Reshaping an antibody Fv against cystatin B

The surface this antibody covers is made up of the target's N-terminal tail, the end of a strand with its adjoining loop, and a few residues from later in the chain. The target is cystatin B (stefin B), a cysteine protease inhibitor, here from Archelosauria. The structures and the effects on binding described below are a prediction model's presumably reasonable guesses, and none has been measured.

Target sequence: MLCGGASAARPATEETQRIAEQVKAQLEEKEGKTFDVFTAVEFKTQVVAGTNYFIKVHVGNEEFLHLRVFKSLPHENEQLSLHSYQGSKTKHDELAYF

Starting design: VH: QVQLQQSGPDVVRPGVSVKISCKGSGYTSNDYVIHWVKQSHAKSLEWIGVIIVNNGATKYNQKFKGKAAITVDKSSSTAYLELARLTSEDSAIYYCASVDMVANEEYWGQGTSVTVSS VL: DIVLTQSPATLSVTPGDSVSLSCRASQTVDDELHWYQQKSHESPRLLIKYASELDSGIPSRFSGSGSGTDFTLSINSVETEDFGMYFCQQSYSLPVTFGAGTKLELK

Modelled complex:
Amino acid sequence: MLCGGASAARPATEETQRIAEQVKAQLEEKEGKTFDVFTAVEFKTQVVAGTNYFIKVHVGNEEFLHLRVFKSLPHENEQLSLHSYQGSKTKHDELAYF
Amino acid sequence: QVQLQQSGPDVVRPGVSVKISCKGSGYTSNDYVIHWVKQSHAKSLEWIGVIIVNNGATKYNQKFKGKAAITVDKSSSTAYLELARLTSEDSAIYYCASVDMVANEEYWGQGTSVTVSS
Amino acid sequence: DIVLTQSPATLSVTPGDSVSLSCRASQTVDDELHWYQQKSHESPRLLIKYASELDSGIPSRFSGSGSGTDFTLSINSVETEDFGMYFCQQSYSLPVTFGAGTKLELK
Repeated sequence: MLCGGASAARPATEETQRIAEQVKAQLEEKEGKTFDVFTAVEFKTQVVAGTNYFIKVHVGNEEFLHLRVFKSLPHENEQLSLHSYQGSKTKHDELAYF
Repeated sequence: QVQLQQSGPDVVRPGVSVKISCKGSGYTSNDYVIHWVKQSHAKSLEWIGVIIVNNGATKYNQKFKGKAAITVDKSSSTAYLELARLTSEDSAIYYCASVDMVANEEYWGQGTSVTVSS
Repeated sequence: DIVLTQSPATLSVTPGDSVSLSCRASQTVDDELHWYQQKSHESPRLLIKYASELDSGIPSRFSGSGSGTDFTLSINSVETEDFGMYFCQQSYSLPVTFGAGTKLELK
């Protein structure tokens, strides 16, 4: 399958957690609060002139967020940026393109 | 159902440029990408690049930078591949393929033959 | 660039045989390895995506397995319409790359 489609959801890896942590400060600024629990639980990838990561993150109290993180190409130093996010998710809400 | 129709075969002299079209039908939104793939006589497939239709962003295989230019006309749902300063090494079948970014569906055009004849 | 090496180059079989086609990546591609069929004078047809997921409308005699660097396409009981070329392709990193193909032909 050529790039541009979103992968199946996969269990988060150590790299998934690292990606989430790299954009955590950006999210906290936008939310106006800090997250003591910030555990990536699953993710999808979408390769498009860089890679979009759709990450389900557990933030405690059975609350989840869906993040969309853009990772630029290697020659652009693989910069990570928080593109957008969705709040008030449950563990049963499926990751989808947003 | 998405269908991709490519322009007809081209027979050209070395040094000229050609522009191949890829007209899509059945798209429900601009949330798709168009890839271009070259297939030479040895059956090898080479990825040329991709365009993200909704914002026009492109990425090229480094091998084709300076050779290929990918564009899209959203109003006609038509993508284009322009090949510059053709040589005999550019003789191949060129395919377009769409990928729906939401539905994860992939569709291929029928291919366009380019023959560079001296 | 990630190099995909397919083996064998050619498989000669009789309808009803079961076969396996190999694809080996020069570095990990996780599960982002896909399989295409191409018949003479046709465009490539996606068979298997993400190592093991059948594309819509693909017969269940096709299956895929593997992860990381070693991948297999299996055809259980080859039918006459299955003859043609088979390519693996990775989407793990740009540029997208293809293997050189395996030809499946009538013995």

Antibody residues are labelled VH or VL and numbered sequentially along each chain, without a standard antibody scheme. Each variant is made from the best design so far and compared with it.

VL L94M, in CDR-L3, leaves computed binding about where it was. Leucine rests against target C3 and V47, whereas methionine keeps only C3. The position seems to tolerate either hydrophobic side chain, and the starting design stays in place.

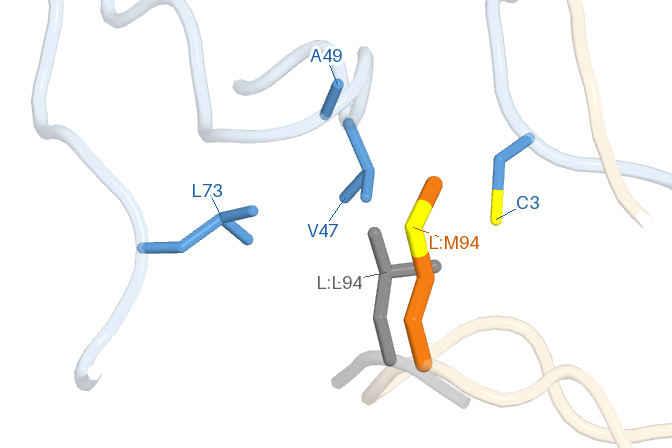
VL L94M near target C3 and V47, with the old side chain in gray, the new one in orange and target residues in blue. These views use one predicted model apiece and draw its polar contacts as dashes; the text goes by what most predictions agree on, which may be fewer bonds.

VH I52H with VH V102R also ranks about the same. Histidine takes over isoleucine's contact with target V48, and arginine takes over valine's with target Y97. VH D31 and VH M101 pick up contacts too, without a net predicted benefit, so the pair is not kept.

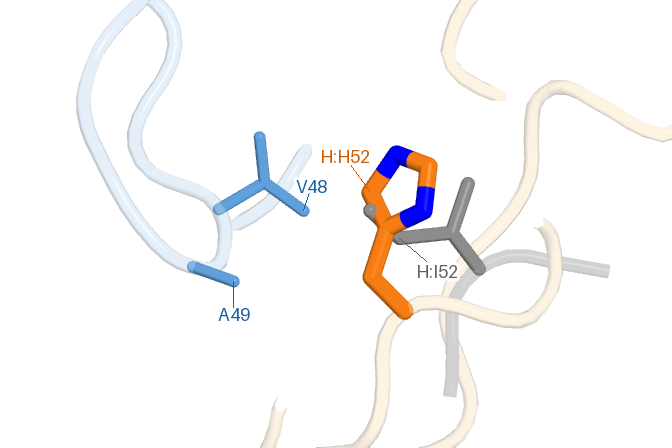
VH I52H beside target V48 and A49.

A variant combining VH I52H, VH N54F and VL K49I ranks lower. The model cannot place it reliably on the target. VH N54 had no consistent partner, while the framework residue VL K49 lay against target M1. Since VH I52H was tolerated before, suspicion falls on the other two mutations or on the combination.

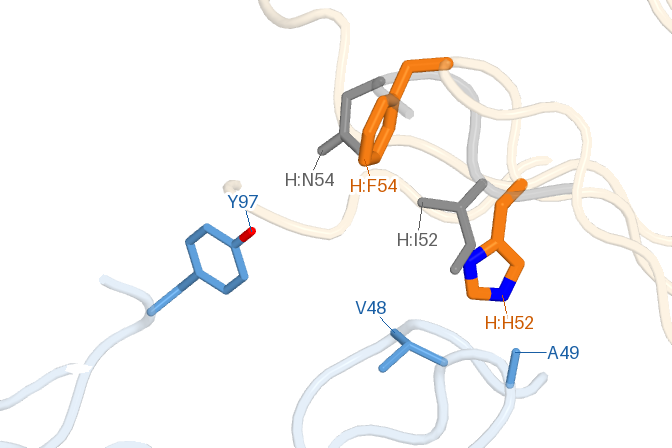
VH I52H and VH N54F with target V48, A49 and Y97.

With VH K59M, VH N104H and VH E105I, computed binding goes down. No dependable complex emerges. VH K59 and VH E105 only grazed the target, but VH N104, in CDR-H3, touched target M1, G5 and A6 and hydrogen-bonded to the A6 backbone. An imidazole ring may fit poorly there, though the three mutations cannot be separated.

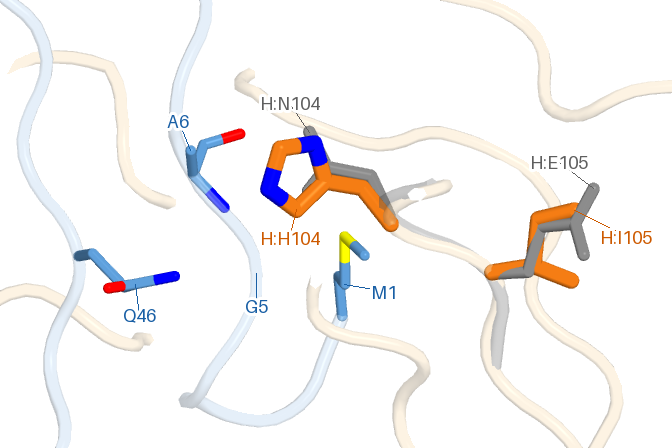
VH N104H and VH E105I, laid onto the earlier design's pose, near target M1, G5 and A6.

The predicted effect of VH K59N alone is neutral. Lysine skimmed target A49, L73 and H75, while the shorter asparagine meets A49 and hydrogen-bonds to the backbone of target V48. Elsewhere, the salt bridge from VL D31 to target R10 disappears. Gain and loss may cancel, and lysine stays.

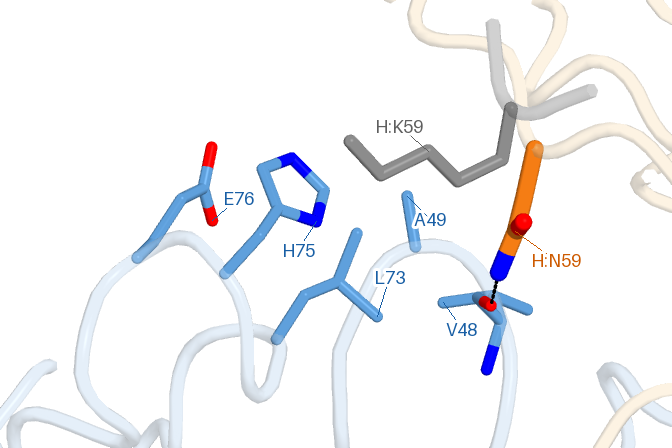
VH K59N near target V48, A49, L73 and H75.

Together, VH V33I, VH M101T and VH N104Y underperform in silico. The binding arrangement becomes uncertain. VH V33 sat at the edge of target C3 and G4, and VH M101 bonded to target Q46 through its backbone, which threonine could in principle still do. Tyrosine adds considerable bulk where VH N104 met the tail, so crowding is one possible cause.

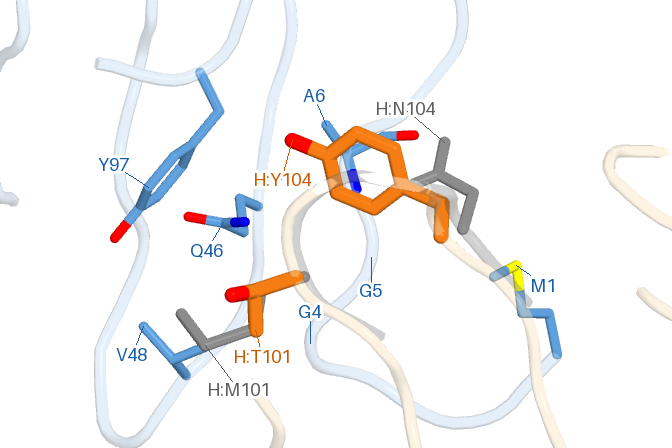
VH N104Y and VH M101T, laid onto the earlier design's pose, with target M1, A6 and Q46.

VL S91T makes the antibody less likely to bind, by the model. Serine lies just within reach of target M1, C3 and V47, and with threonine the model finds no convincing placement. The difference is a single methyl group, which suggests that this part of CDR-L3 has very little spare room.

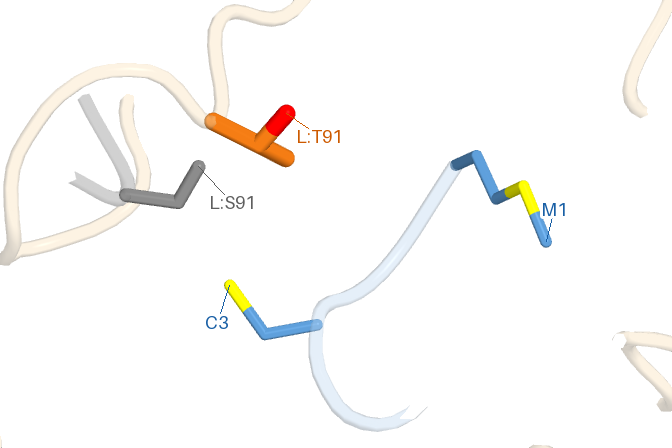
VL S91T next to target M1 and C3.

Pairing VH D100A with VL Y50L has a negative predicted effect. VH D100 only brushed target G5, whereas the VL Y50 ring lay against target M1 and S7. Both mutations remove hydrogen-bonding groups near the tail, but the complex is too uncertain to show which matters.

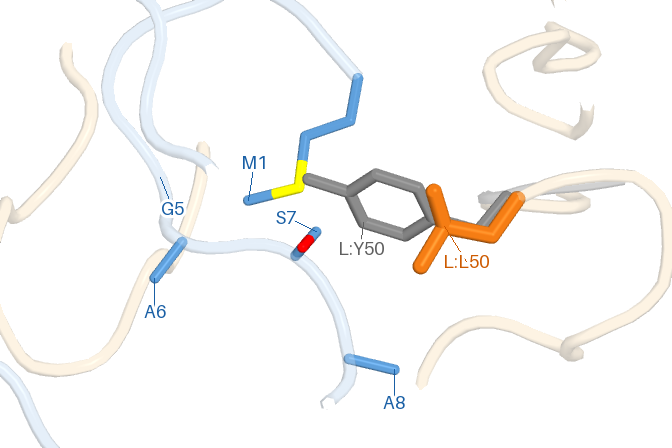
VL Y50L, laid onto the earlier design's pose, near target M1 and S7.

VH D31K plus VL D31E neither raises nor lowers the ranking appreciably. At VH 31, both side chains merely skim target Y97. At VL 31, the longer glutamate keeps the negative charge but loses the salt bridge to target R10. That bridge appears dispensable in this setting, and neither mutation is adopted.

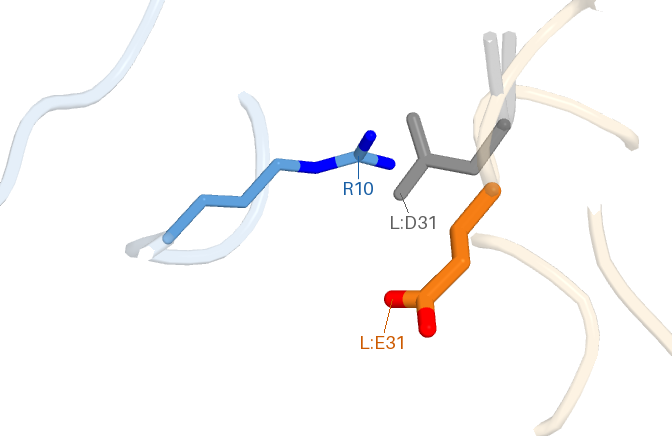
VL D31E and target R10.

Computed binding falls for the combination of VH V99S, VH N104S and VL H34V. The model no longer settles on a pose. VH V99 had covered target L2 and G4, and both VH N104 and VL H34 had touched target M1 and bonded to the tail's backbone. Shrinking all three plausibly leaves the tail poorly supported.

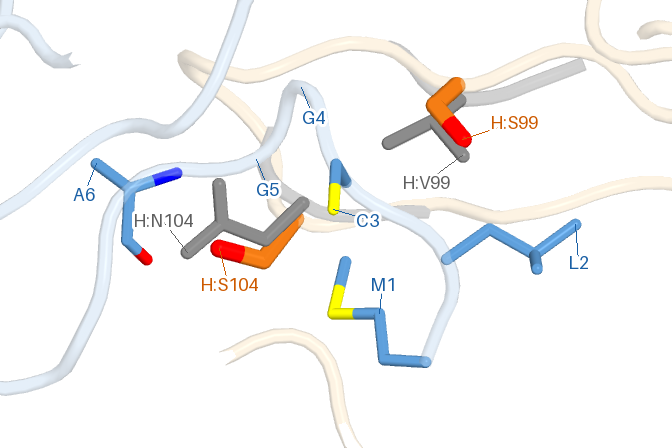
VH N104S and VH V99S, laid onto the earlier design's pose, along target M1 to A6.

VH H35Q, in CDR-H1, ranks far higher. Like histidine, glutamine sits against target L2 and C3 and hydrogen-bonds to the C3 backbone. The differences lie around it: VH W47 gains target C3, VH M101 gains target G4 and VH D31 gains target Y97, while VH N104 and VL Y50 loosen their contact with the tail. A flexible amide may seat the tail better than a rigid ring, although the contacts hardly explain so large a change. This becomes the best design so far.

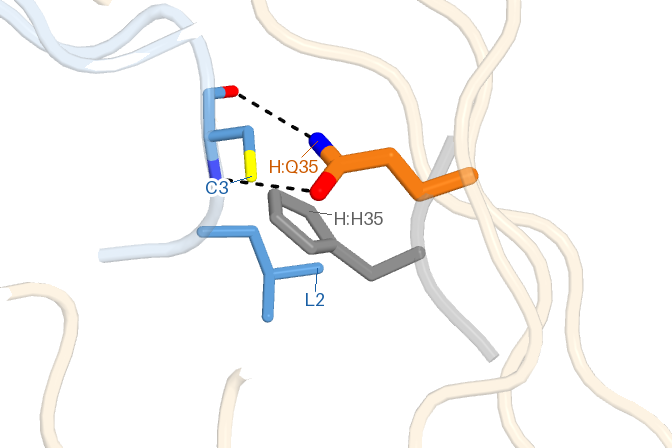
VH H35Q with target L2 and C3.

Adding VH N30D and VL E32N has a positive predicted effect, and both are carried forward. VH 30 has no lasting contact before or after, and VL 32 stays marginal, near target V47. New hydrogen bonds appear from VL S91 to the target M1 backbone and from VL E53 to the target A8 backbone, and VH V50 replaces VH W47 against target C3. The benefit seems indirect and cannot be assigned to either mutation.

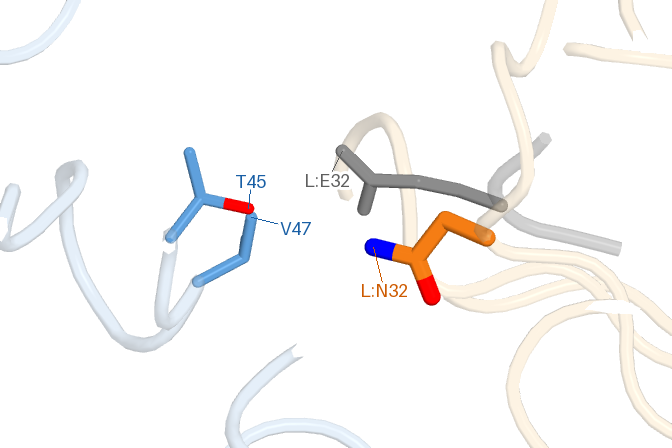
VL E32N near target T45 and V47.

VH G56D makes no real difference to computed binding. Neither glycine nor aspartate engages the target from this CDR-H2 position, so the added charge probably faces solvent. Glycine is retained.

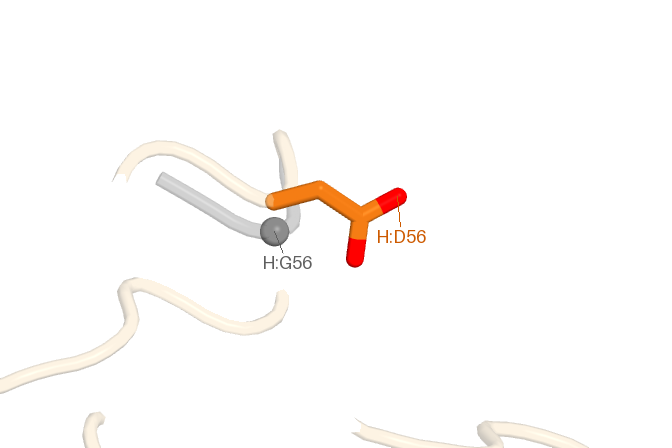
VH G56D, with no target residue close enough to be drawn.

On its own, VH N104D underperforms in silico. Aspartate keeps the hydrogen bond to the target A6 backbone but loses contact with target M1. VH V99 now reaches M1, and the bond from VL E53 to target A8 is gone. Because the two side chains are nearly the same shape, the likely cost is trading a neutral amide for a charge in a partly enclosed spot.

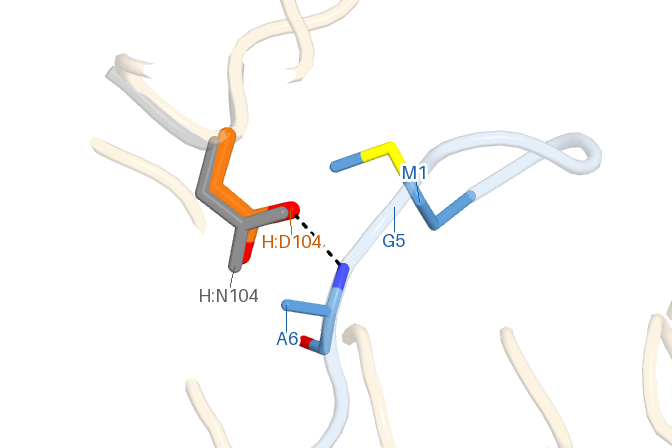
VH N104D beside target M1, G5 and A6.

The variant carrying VH M101N, VH N104V and VH E106W is far less likely to bind, by the model. It yields no trustworthy complex. VH M101 had lain against target G4 and Y97, and VH E106 had touched target M1 and L2 and bonded to the L2 backbone. Valine and tryptophan cannot accept hydrogen bonds as the original side chains could, so CDR-H3 may lose much of its hold on the tail.

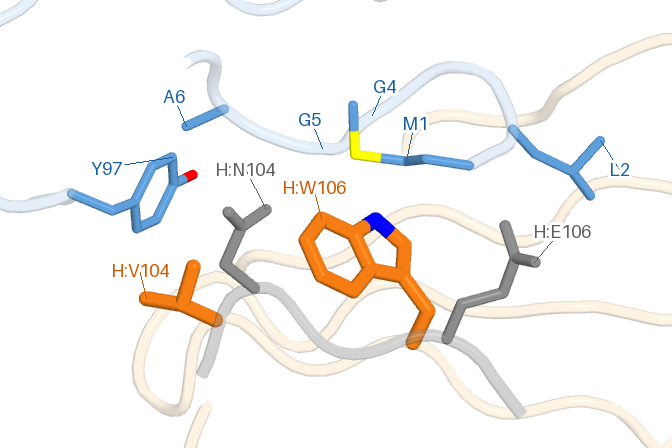
VH E106W and VH N104V near target M1, L2, G5 and A6.

Computed binding drops sharply with VH V99A, VL N32Y and VL S91F. The placement is again unresolved. Alanine trims the surface that met target L2 and G4, tyrosine enlarges a residue near target V47, and phenylalanine removes the hydroxyl from a serine that bonded to the target M1 backbone. Crowding at VL 91 would fit the threonine result, but all three mutations may contribute.

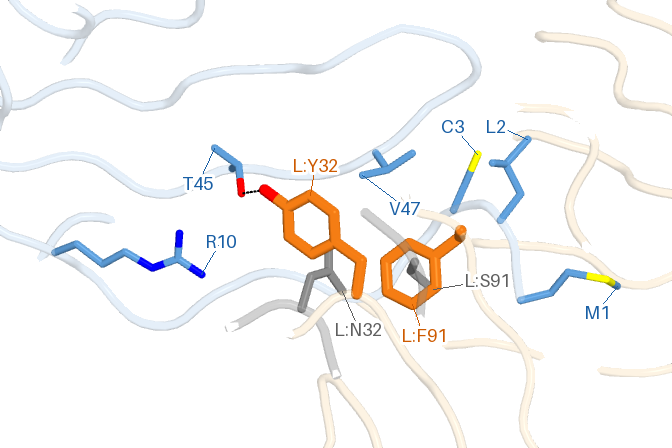
VL S91F and VL N32Y with target M1, C3 and V47.

VH D30T, VH Q35H and VH E106L together rank lower. VH 30 remains out of contact, and the restored histidine touches the same residues as glutamine. Leucine at VH 106 still meets target L2 but loses the backbone bond and target M1. VH N104 and VL Y36 also let go of M1, and VH V50 leaves target C3. Undoing the earlier gain at VH 35 could itself explain the decline, so the cost of leucine is unclear.

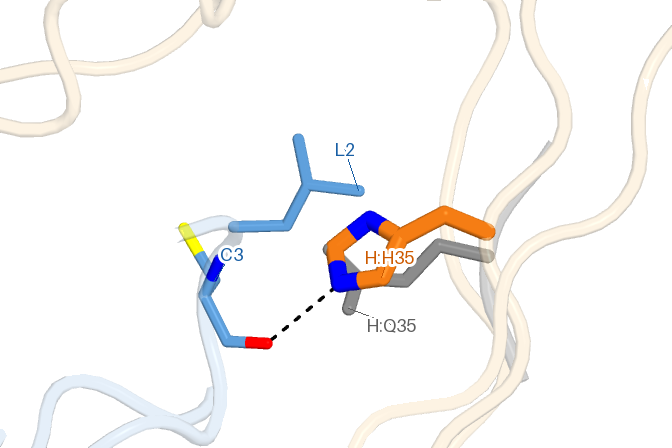
VH Q35H with target L2 and C3.

A variant with VH V50S, VH I52V and VL Y50N outperforms the best design so far in silico. Serine draws back from target C3 as VH V33 and VH W47 close on it, and valine preserves the contact with target V48. Asparagine at VL 50 gives up tyrosine's contact with target G5 but still bonds to the target A6 backbone and touches target S7. VH D31 gains a hydrogen bond to target Y97, while those from VL S91 and VL E53 are lost. Smaller side chains may let the surfaces settle together, though none can be credited individually. All three are kept.

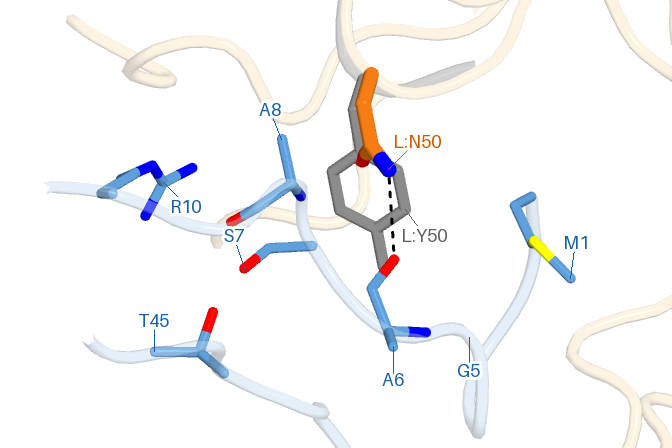
VL Y50N alongside target G5, A6 and S7.

This design is the best overall, ranking far higher than the start, and the model is confident of its interface. It carries VH N30D, H35Q, V50S and I52V, and VL E32N and Y50N.

Final design: VH: QVQLQQSGPDVVRPGVSVKISCKGSGYTSDDYVIQWVKQSHAKSLEWIGSIVVNNGATKYNQKFKGKAAITVDKSSSTAYLELARLTSEDSAIYYCASVDMVANEEYWGQGTSVTVSS VL: DIVLTQSPATLSVTPGDSVSLSCRASQTVDDNLHWYQQKSHESPRLLIKNASELDSGIPSRFSGSGSGTDFTLSINSVETEDFGMYFCQQSYSLPVTFGAGTKLELK

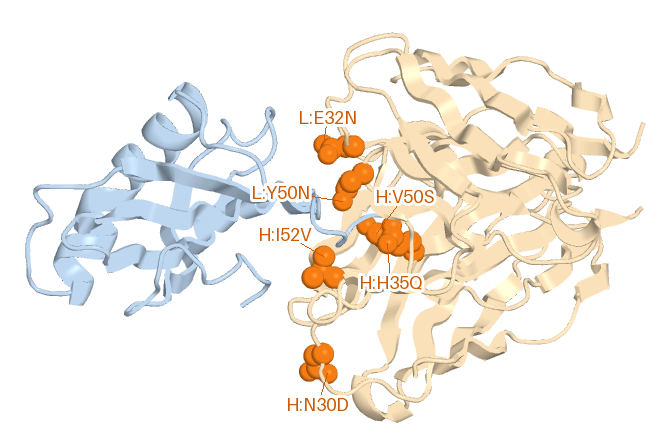
The whole final complex, with the target in pale blue, the antibody in pale orange and side chains that differ from the start as orange spheres.

For this target, the predictions favor holding the N-terminal tail between VH and VL, with polar groups for its backbone and a snug lining for its side chains. Target M1 receives backbone hydrogen bonds from VL H34, Y36 and Q89 and rests against VL L46 and K49. Target L2 and C3 are lined by VH V33, W47, V99 and W108, with VH E106 bonding to the L2 backbone. Glutamine at VH 35, bonding to the C3 backbone, is the clearest single predicted gain. Neutral asparagines at VH 104 and VL 50 suit the backbone of target A6.

Beyond the tail, modest hydrophobic residues at VL 94 and VH 52 cover target V47 and V48. VH D31, N54, M101 and V102 surround target Y97, and VL D31 and N32 offer polar partners to target R10. Several of these outer positions tolerate substitution.

The predictions argue against enlarging VL S91 and against replacing VH N104, even with aspartate. They also disfavor combinations that add bulk or strip hydrogen-bonding groups around the first residues of the tail.